Biochemist: An arginine near the start of the target stands out, with several binder residues gathered around it. The target is IS3 family transposase OrfA from Thermoplasmatales, and the binder is a 79-residue minibinder.

Target sequence: MVGKSNRTREEKARIVMEALSNTASIAEICRKYDVGSSAFYKWRDAFIAAGTAALEAGRSSKDAKVQMEIENLKRIIGELTVANETLKKTQLSRRGGMR

Starting binder: PSELARLIVKGVAILAKQLGIGPGKVPEDELREILVRAYKALRDVAENVFPSEEDEEEYEYFSDEEAFEETKKILEELQ

Structure prediction before any mutation:
Amino acid sequence: MVGKSNRTREEKARIVMEALSNTASIAEICRKYDVGSSAFYKWRDAFIAAGTAALEAGRSSKDAKVQMEIENLKRIIGELTVANETLKKTQLSRRGGMR
Amino acid sequence: PSELARLIVKGVAILAKQLGIGPGKVPEDELREILVRAYKALRDVAENVFPSEEDEEEYEYFSDEEAFEETKKILEELQ
């Protein structure tokens, strides 16, 4: 298994952070670092799950209502993140075509 | 502190921004607790999910206060 034990924790974190920064597609990142997509998704998903759970838990003891609002905002953030990426790609594509 | 520790605080900042958590959005004492807890959670992922059998290095991590200050700094840059 090519990538199973040849990377340090730091290297894995770097790979995940590059993906979270939305600087390249997941396919590009996996190809660049020669990492299996299954392993990459395992690392990324663990990072996102633990981080978001920890970030949300600090305010949840007082208000189930705020927890529901946070989940709704997370959904909206996901929609806005996708829309923002779409707008950026559309803007870049139009500018690139006009060169 | 190690580059791993820096990467972890960067991860906290990215996720916090996506959730609308940051300076001016949350009171500072709550922000400190939230960011430090998230830092520790991601540190645990790096120690428990990322290791290979060959990764025996010991990484120097930020203290709680350092993690808070570094994460807050990155959040301000992202905003």
């Amino acid at each position: 298994m090519v990538g199973k034990s040849n990377r340090t924790r730091e290297e894995k974190a770097r790979i995940v952070m590059e993906a979270l920064s939305n600087t390249a597609s997941i396919a590009e990142i996996c190809r660049k670092y020669d990492v299996g997509s299954s392993a990459f998704y395992k690392w990324r998903d663990a990072f996102i799950a633990a981080g978001t759970a920890a970030l949300e838990a600090g305010r949840s003891s007082k208000d189930a209502k705020v927890q529901m609002e946070i989940e709704n905002l997370k959904r909206i953030i996901g929609e806005l993140t996708v829309a923002n990426e779409t707008l950026k790609k559309t803007q870049l594509s139009r500018r690139g075509g006009m060169r | 502190p190690s580059e791993l520790a820096r990467l972890i605080v960067k991860g906290v900042a990215i996720l916090a921004k996506q959730l609308g958590i940051g300076p001016g959005k949350v009171p500072e004492d709550e922000l400190r607790e939230i960011l430090v807890r998230a830092y520790k959670a991601l540190r645990d992922v790096a120690e428990n999910v990322f290791p290979s059998e060959e990764d025996e290095e010991e990484y120097e991590y930020f203290s709680d206060e350092e993690a808070f200050e570094e994460t807050k700094k990155i959040l301000e840059e992202l905003q």

Structural biologist: That is target Arg9, which forms salt bridges with binder Glu47 and Asp55. Every structure and outcome here is computed, not measured.

Biochemist: Binder Pro51, in a loop, rests against that arginine. Does P51A leave binding better or worse than at the start?

Structural biologist: Better, by prediction, so this variant becomes the current lead. Alanine keeps the contact with target Arg9. Removing the proline ring may let the loop settle more comfortably.

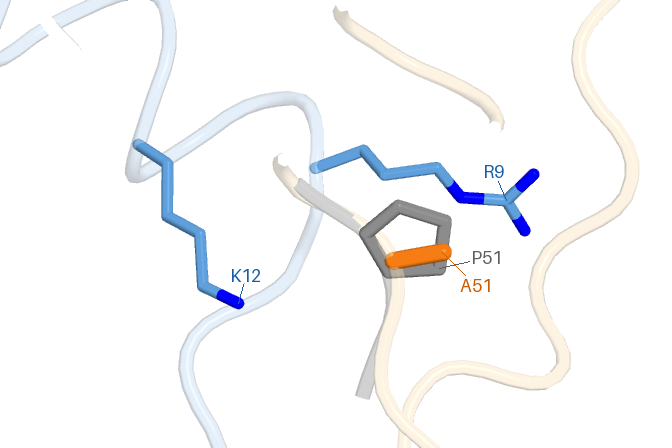
P51A beside target Arg9 and Lys12, with the old side chain gray, the new one orange and target residues blue. Each close-up shows one of several predicted models, with close polar atoms joined by dashes; the text counts only contacts that most of the models share.

Biochemist: In binder helix 2, Arg37 touches target Ala54 and Ala57 and hydrogen-bonds to the former's backbone, while Ala38 meets target Leu55. Does R37Q+A38L compromise recognition?

Structural biologist: Yes, predicted recognition suffers. Glutamine loses the hydrogen bond. Leucine adds target Gly51, but binder Leu15 and Ala16 lose contacts. Crowding is plausible, though either substitution could be responsible.

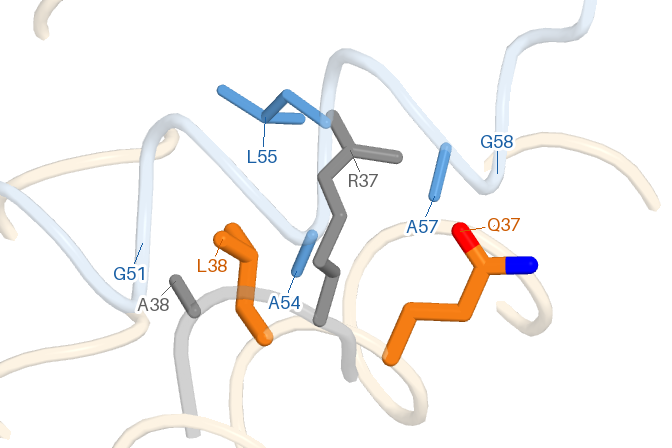
R37Q+A38L with target Gly51, Ala54, Leu55 and Ala57.

Biochemist: Binder loop residue Val26 has no steady target contact. How would you characterise V26E?

Structural biologist: Predicted binding is essentially unchanged, so the lead stays. Glutamate reaches target Arg59, but without a salt bridge, which may limit its value.

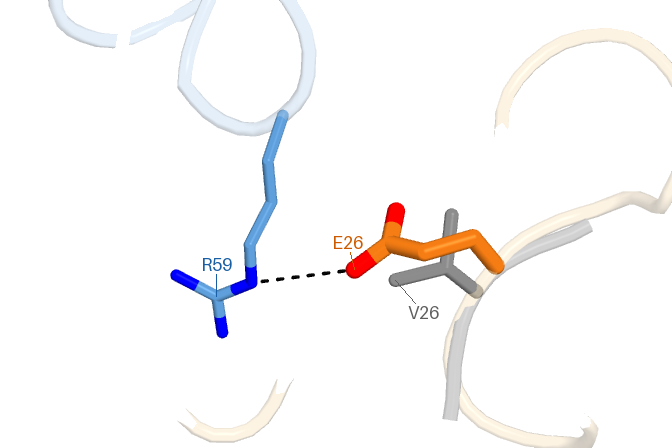
V26E with target Arg59.

Biochemist: Phe50, in binder helix 2, nestles among target Arg9, Lys12, Ala13, Trp43 and Phe47. What is your verdict on F50Y?

Structural biologist: Neutral; modelled binding is flat, and phenylalanine stays. Tyrosine keeps those neighbours and adds a hydrogen bond to the target's Trp43 backbone, perhaps just repaying the cost of taking its hydroxyl out of water.

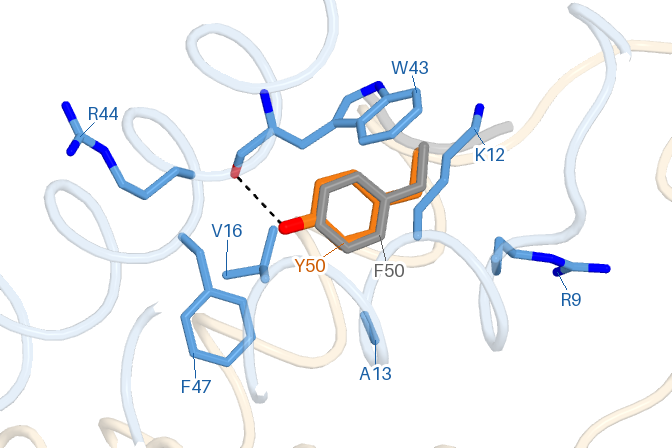
F50Y with target Arg9, Lys12, Trp43 and Phe47.

Biochemist: Leu15, in binder helix 1, lies against target Ile48 and Gly51. Is L15W+F50Y better or worse than the current lead?

Structural biologist: Far worse, as predicted binding goes. Tryptophan adds target Leu20 and Phe47, but binder Leu19 loses target Thr52 and Glu56. Since F50Y alone is neutral, the bulky indole is the likely cause, perhaps wedging the helices apart.

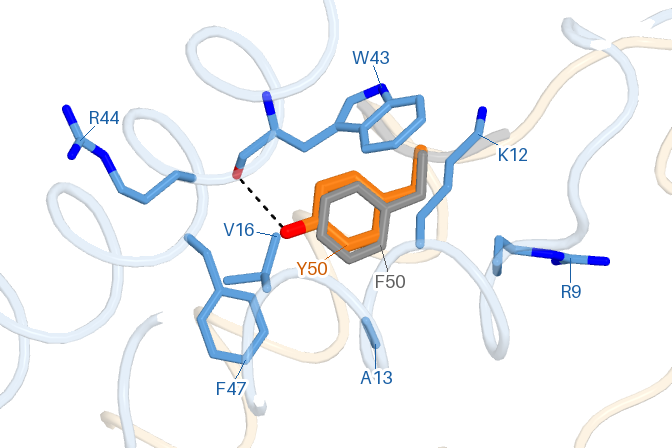
F50Y, from L15W+F50Y, with target Arg9, Lys12, Trp43 and Phe47.

Biochemist: Binder Leu42, in helix 2, covers target Phe47, Ala50 and Gly51. Does L42A compromise recognition?

Structural biologist: No, computed recognition is about the same, and the lead stands. Alanine retains only target Phe47, but binder Leu15 now touches that ring too, possibly compensating.

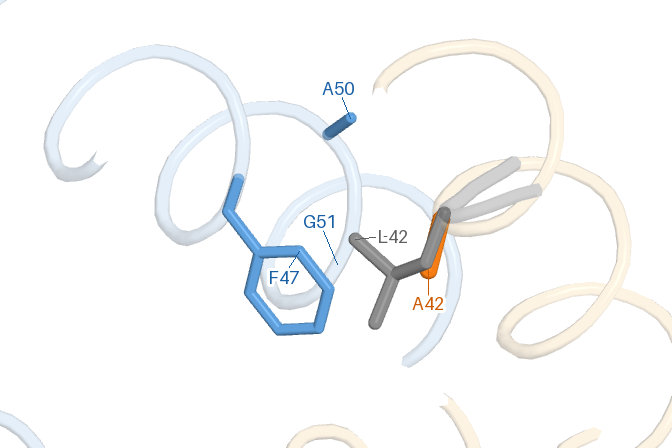
L42A with target Phe47, Ala50 and Gly51.

Biochemist: Binder Leu4, early in helix 1, contacts target Arg9 and Glu10. Characterise the outcome of L4F.

Structural biologist: Unchanged binding is expected, so leucine stays. Phenylalanine adds target Ala13 and a backbone hydrogen bond to target Glu10, while binder Arg37 and Ala51 give up contacts. Gains and losses may cancel.

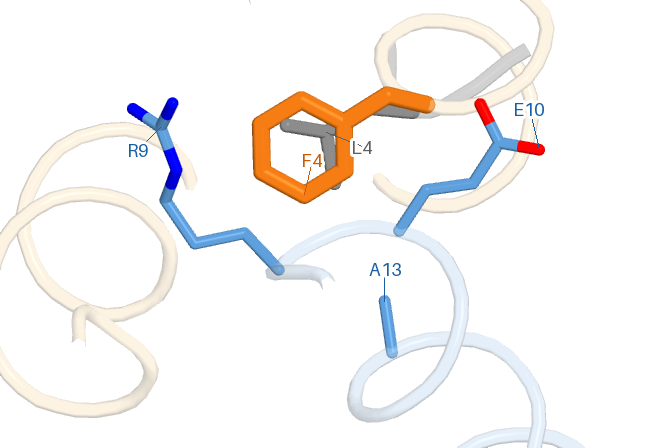
L4F with target Arg9, Glu10 and Ala13.

Biochemist: Binder Lys10, in helix 1, grazes target Met17 and Ser21, while binder Glu76, in helix 3, has no steady target contact. Your verdict on K10L+E76L?

Structural biologist: Favourable; predicted binding goes up, and both join P51A in the current lead. Binder Leu10 only brushes target Met17, binder Leu76 stays off the interface, and binder Leu4 gains a backbone hydrogen bond to target Glu10. Leucine may suit the nonpolar methionine, but the contacts explain little, and neither substitution can be credited alone.

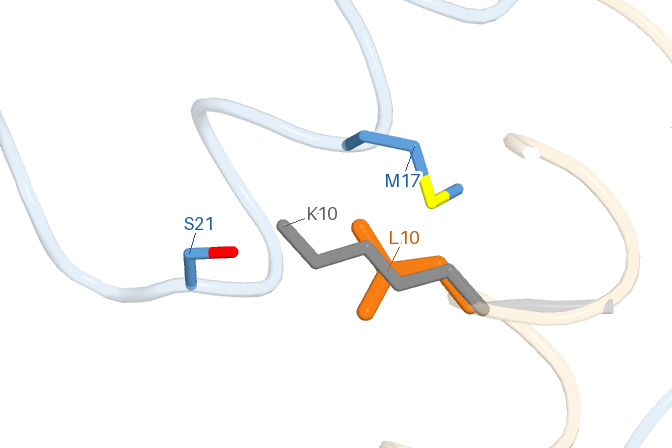
K10L with target Met17 and Ser21.

Biochemist: Binder Ala38 meets target Leu55. Binder loop residue Glu57 touches target Thr8 and hydrogen-bonds through its backbone to target Arg9. Does A38L+E57K bind better or worse?

Structural biologist: Far worse, the predictions say. Leucine again reaches target Gly51 as binder Leu15 and Ala16 lose contacts. Lysine keeps the backbone bond but loses target Thr8, and its positive charge near target Arg9 may compound the crowding.

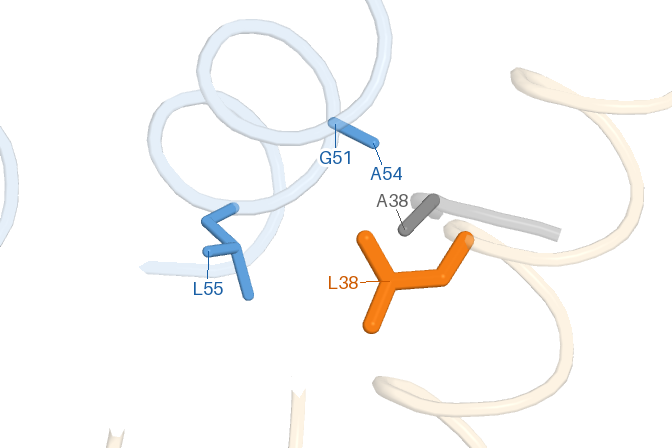
A38L, from A38L+E57K, with target Gly51, Ala54 and Leu55.

Biochemist: Binder Leu10 skims target Met17, and binder Arg37 holds target Ala54 and Ala57. Does L10P+R37T compromise recognition?

Structural biologist: Yes, modelled recognition weakens. Proline still skims target Met17, while threonine loses the hydrogen bond and hardly reaches target Ala54. The shorter side chain could be responsible, as could proline straining helix 1.

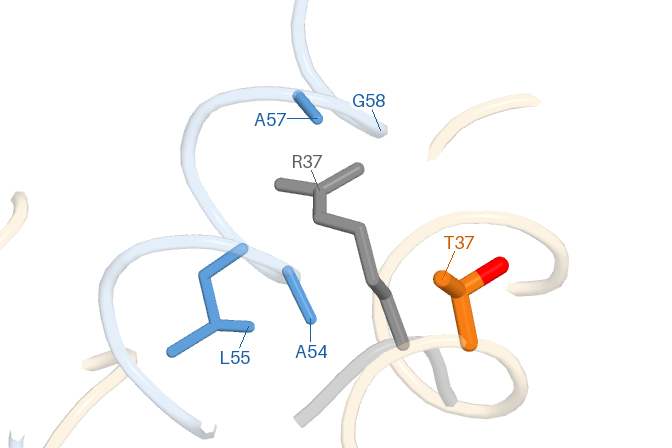
R37T with target Ala54, Leu55 and Ala57.

Biochemist: Binder Glu3, in helix 1, touches target Glu10, and binder Val45, in helix 2, touches target Ala46 and Phe47. How does E3A+V45I come out?

Structural biologist: With predicted binding unchanged, so neither is kept. Alanine still meets target Glu10, and isoleucine adds target Ala50. There seems to be room here for a slightly larger nonpolar group.

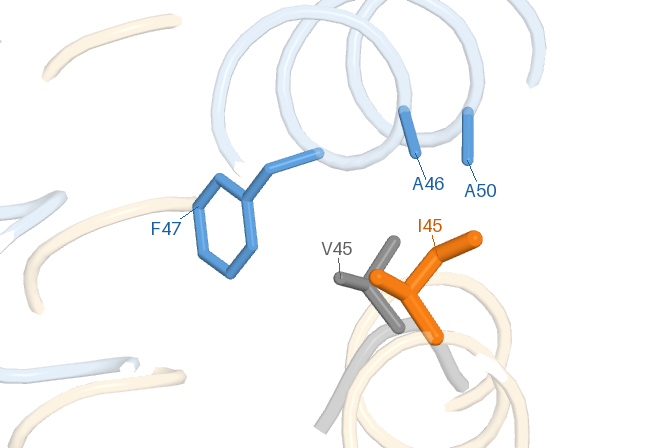
V45I with target Ala46, Phe47 and Ala50.

Biochemist: Gly20, in a binder loop, lacks a steady target partner. What verdict does G20D get?

Structural biologist: Neutral; expected binding is level, and glycine stays. Aspartate only grazes target Arg59, probably too loosely for the opposite charges to help.

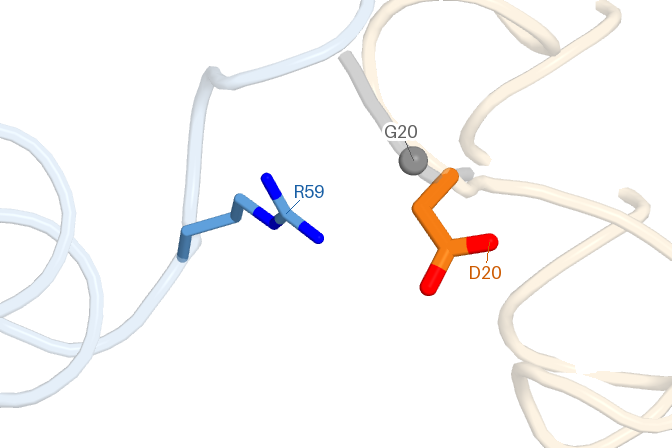
G20D with target Arg59.

Biochemist: Binder Ala38 sits against target Leu55, and binder Glu57 against target Thr8 and Arg9. Is A38L+E57S better or worse than the current lead?

Structural biologist: Worse, by computation. Serine keeps the backbone bond to target Arg9 but loses target Thr8. Leucine again takes over target Gly51 from binder Leu15. The drop is milder than with A38L+E57K, consistent with an extra penalty for positive charge.

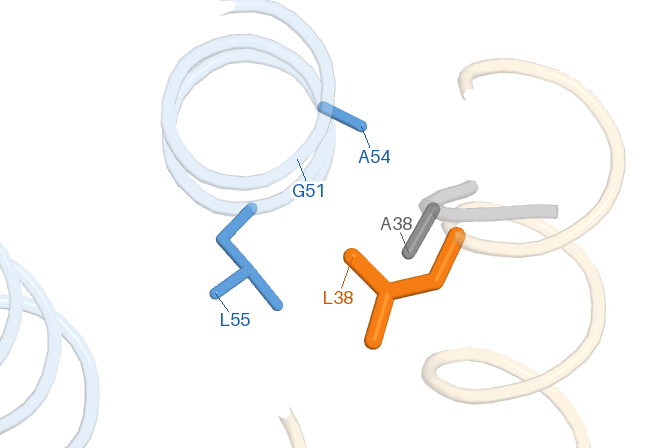
A38L, from A38L+E57S, with target Gly51, Ala54 and Leu55.

Biochemist: Binder loop residue Glu54 leans on target Asn6. Does E54T compromise recognition?

Structural biologist: No, predicted recognition is unaffected, and the lead stands. Threonine hydrogen-bonds to target Asn6, perhaps merely replacing a bond to water.

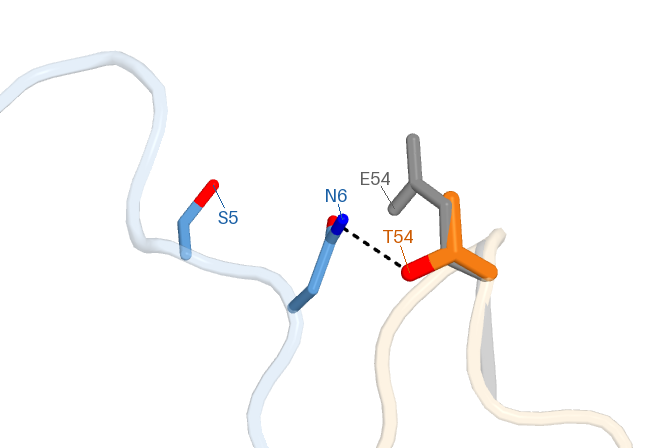
E54T with target Ser5 and Asn6.

Biochemist: In binder helix 2, Leu35 just reaches target Leu55, and Leu42 covers target Phe47, Ala50 and Gly51. Characterise L35F+L42F.

Structural biologist: Severely impaired binding is predicted. Binder Phe35 settles against target Leu55, but binder Phe42 loses target Ala50, and binder Leu15 loses target Ile48. The rings may overfill a snug interface, though their effects cannot be separated.

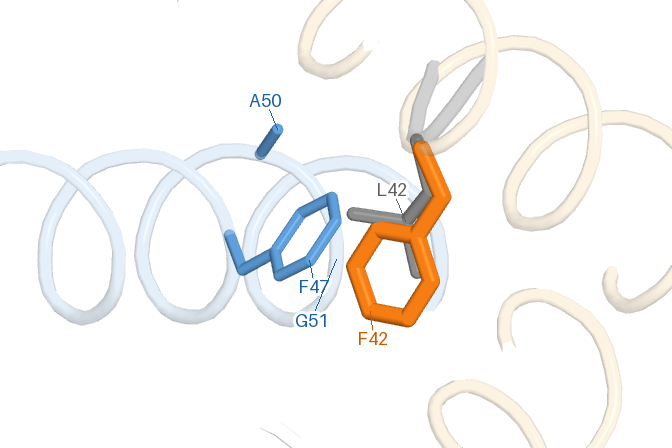
L42F with target Phe47, Ala50 and Gly51.

Biochemist: Binder Ala38 offers target Leu55 a methyl group. Your verdict on A38V alone?

Structural biologist: Unfavourable; computed binding goes down. Valine adds target Ala54, but binder Ala16 loses target Leu55, and binder Leu19 loses target Thr52 and Glu56. As with leucine, extra bulk here seems to push helix 1 off its contacts.

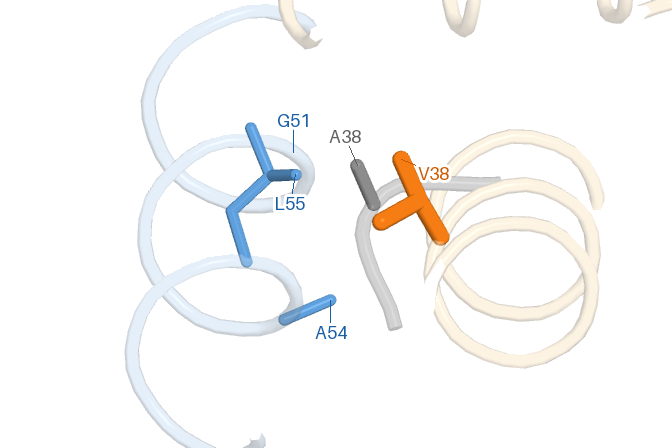
A38V with target Gly51, Ala54 and Leu55.

Biochemist: Which design comes out best overall?

Structural biologist: P51A+K10L+E76L, which has a confidently modelled interface and is predicted to bind far better than the start.

Its sequence: PSELARLIVLGVAILAKQLGIGPGKVPEDELREILVRAYKALRDVAENVFASEEDEEEYEYFSDEEAFEETKKILLELQ

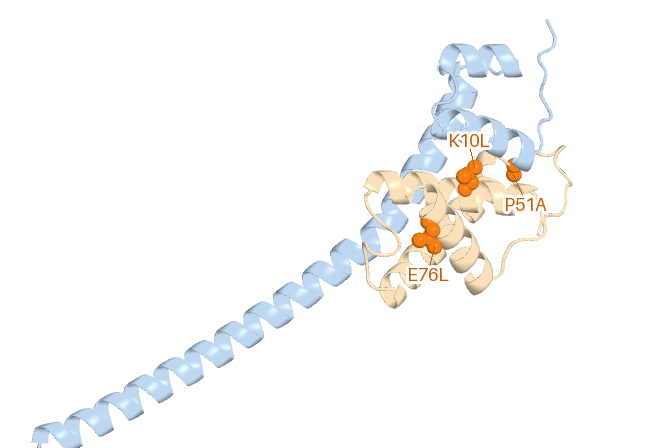
The whole final complex, with the target pale blue, the binder pale orange and the side chains of P51A+K10L+E76L as orange spheres.

Biochemist: So what does this target want from a binder?

Structural biologist: Around target Arg9, the favoured designs keep acidic partners, binder Glu47 and Asp55, and an aromatic ring at binder position 50, either phenylalanine or tyrosine. The predictions prefer alanine to proline at binder position 51, and favour leucines at 10 and 76, assessed only as a pair.

Much of the remaining interface is nonpolar. Binder Leu7 and Ile14 lie along the target's helix from Ala13 to Leu20, while binder Leu15, Leu19, Ala38, Leu42 and Val45 cover the target from Ala46 to Leu55. There the predictions favour a small residue at binder position 38 and, less certainly, the long, hydrogen-bonding Arg37.

They argue against extra bulk at binder positions 15 and 38, paired phenylalanines at 35 and 42, and probably positive charge at 57. On this surface, a larger side chain often gains contacts at its neighbours' expense.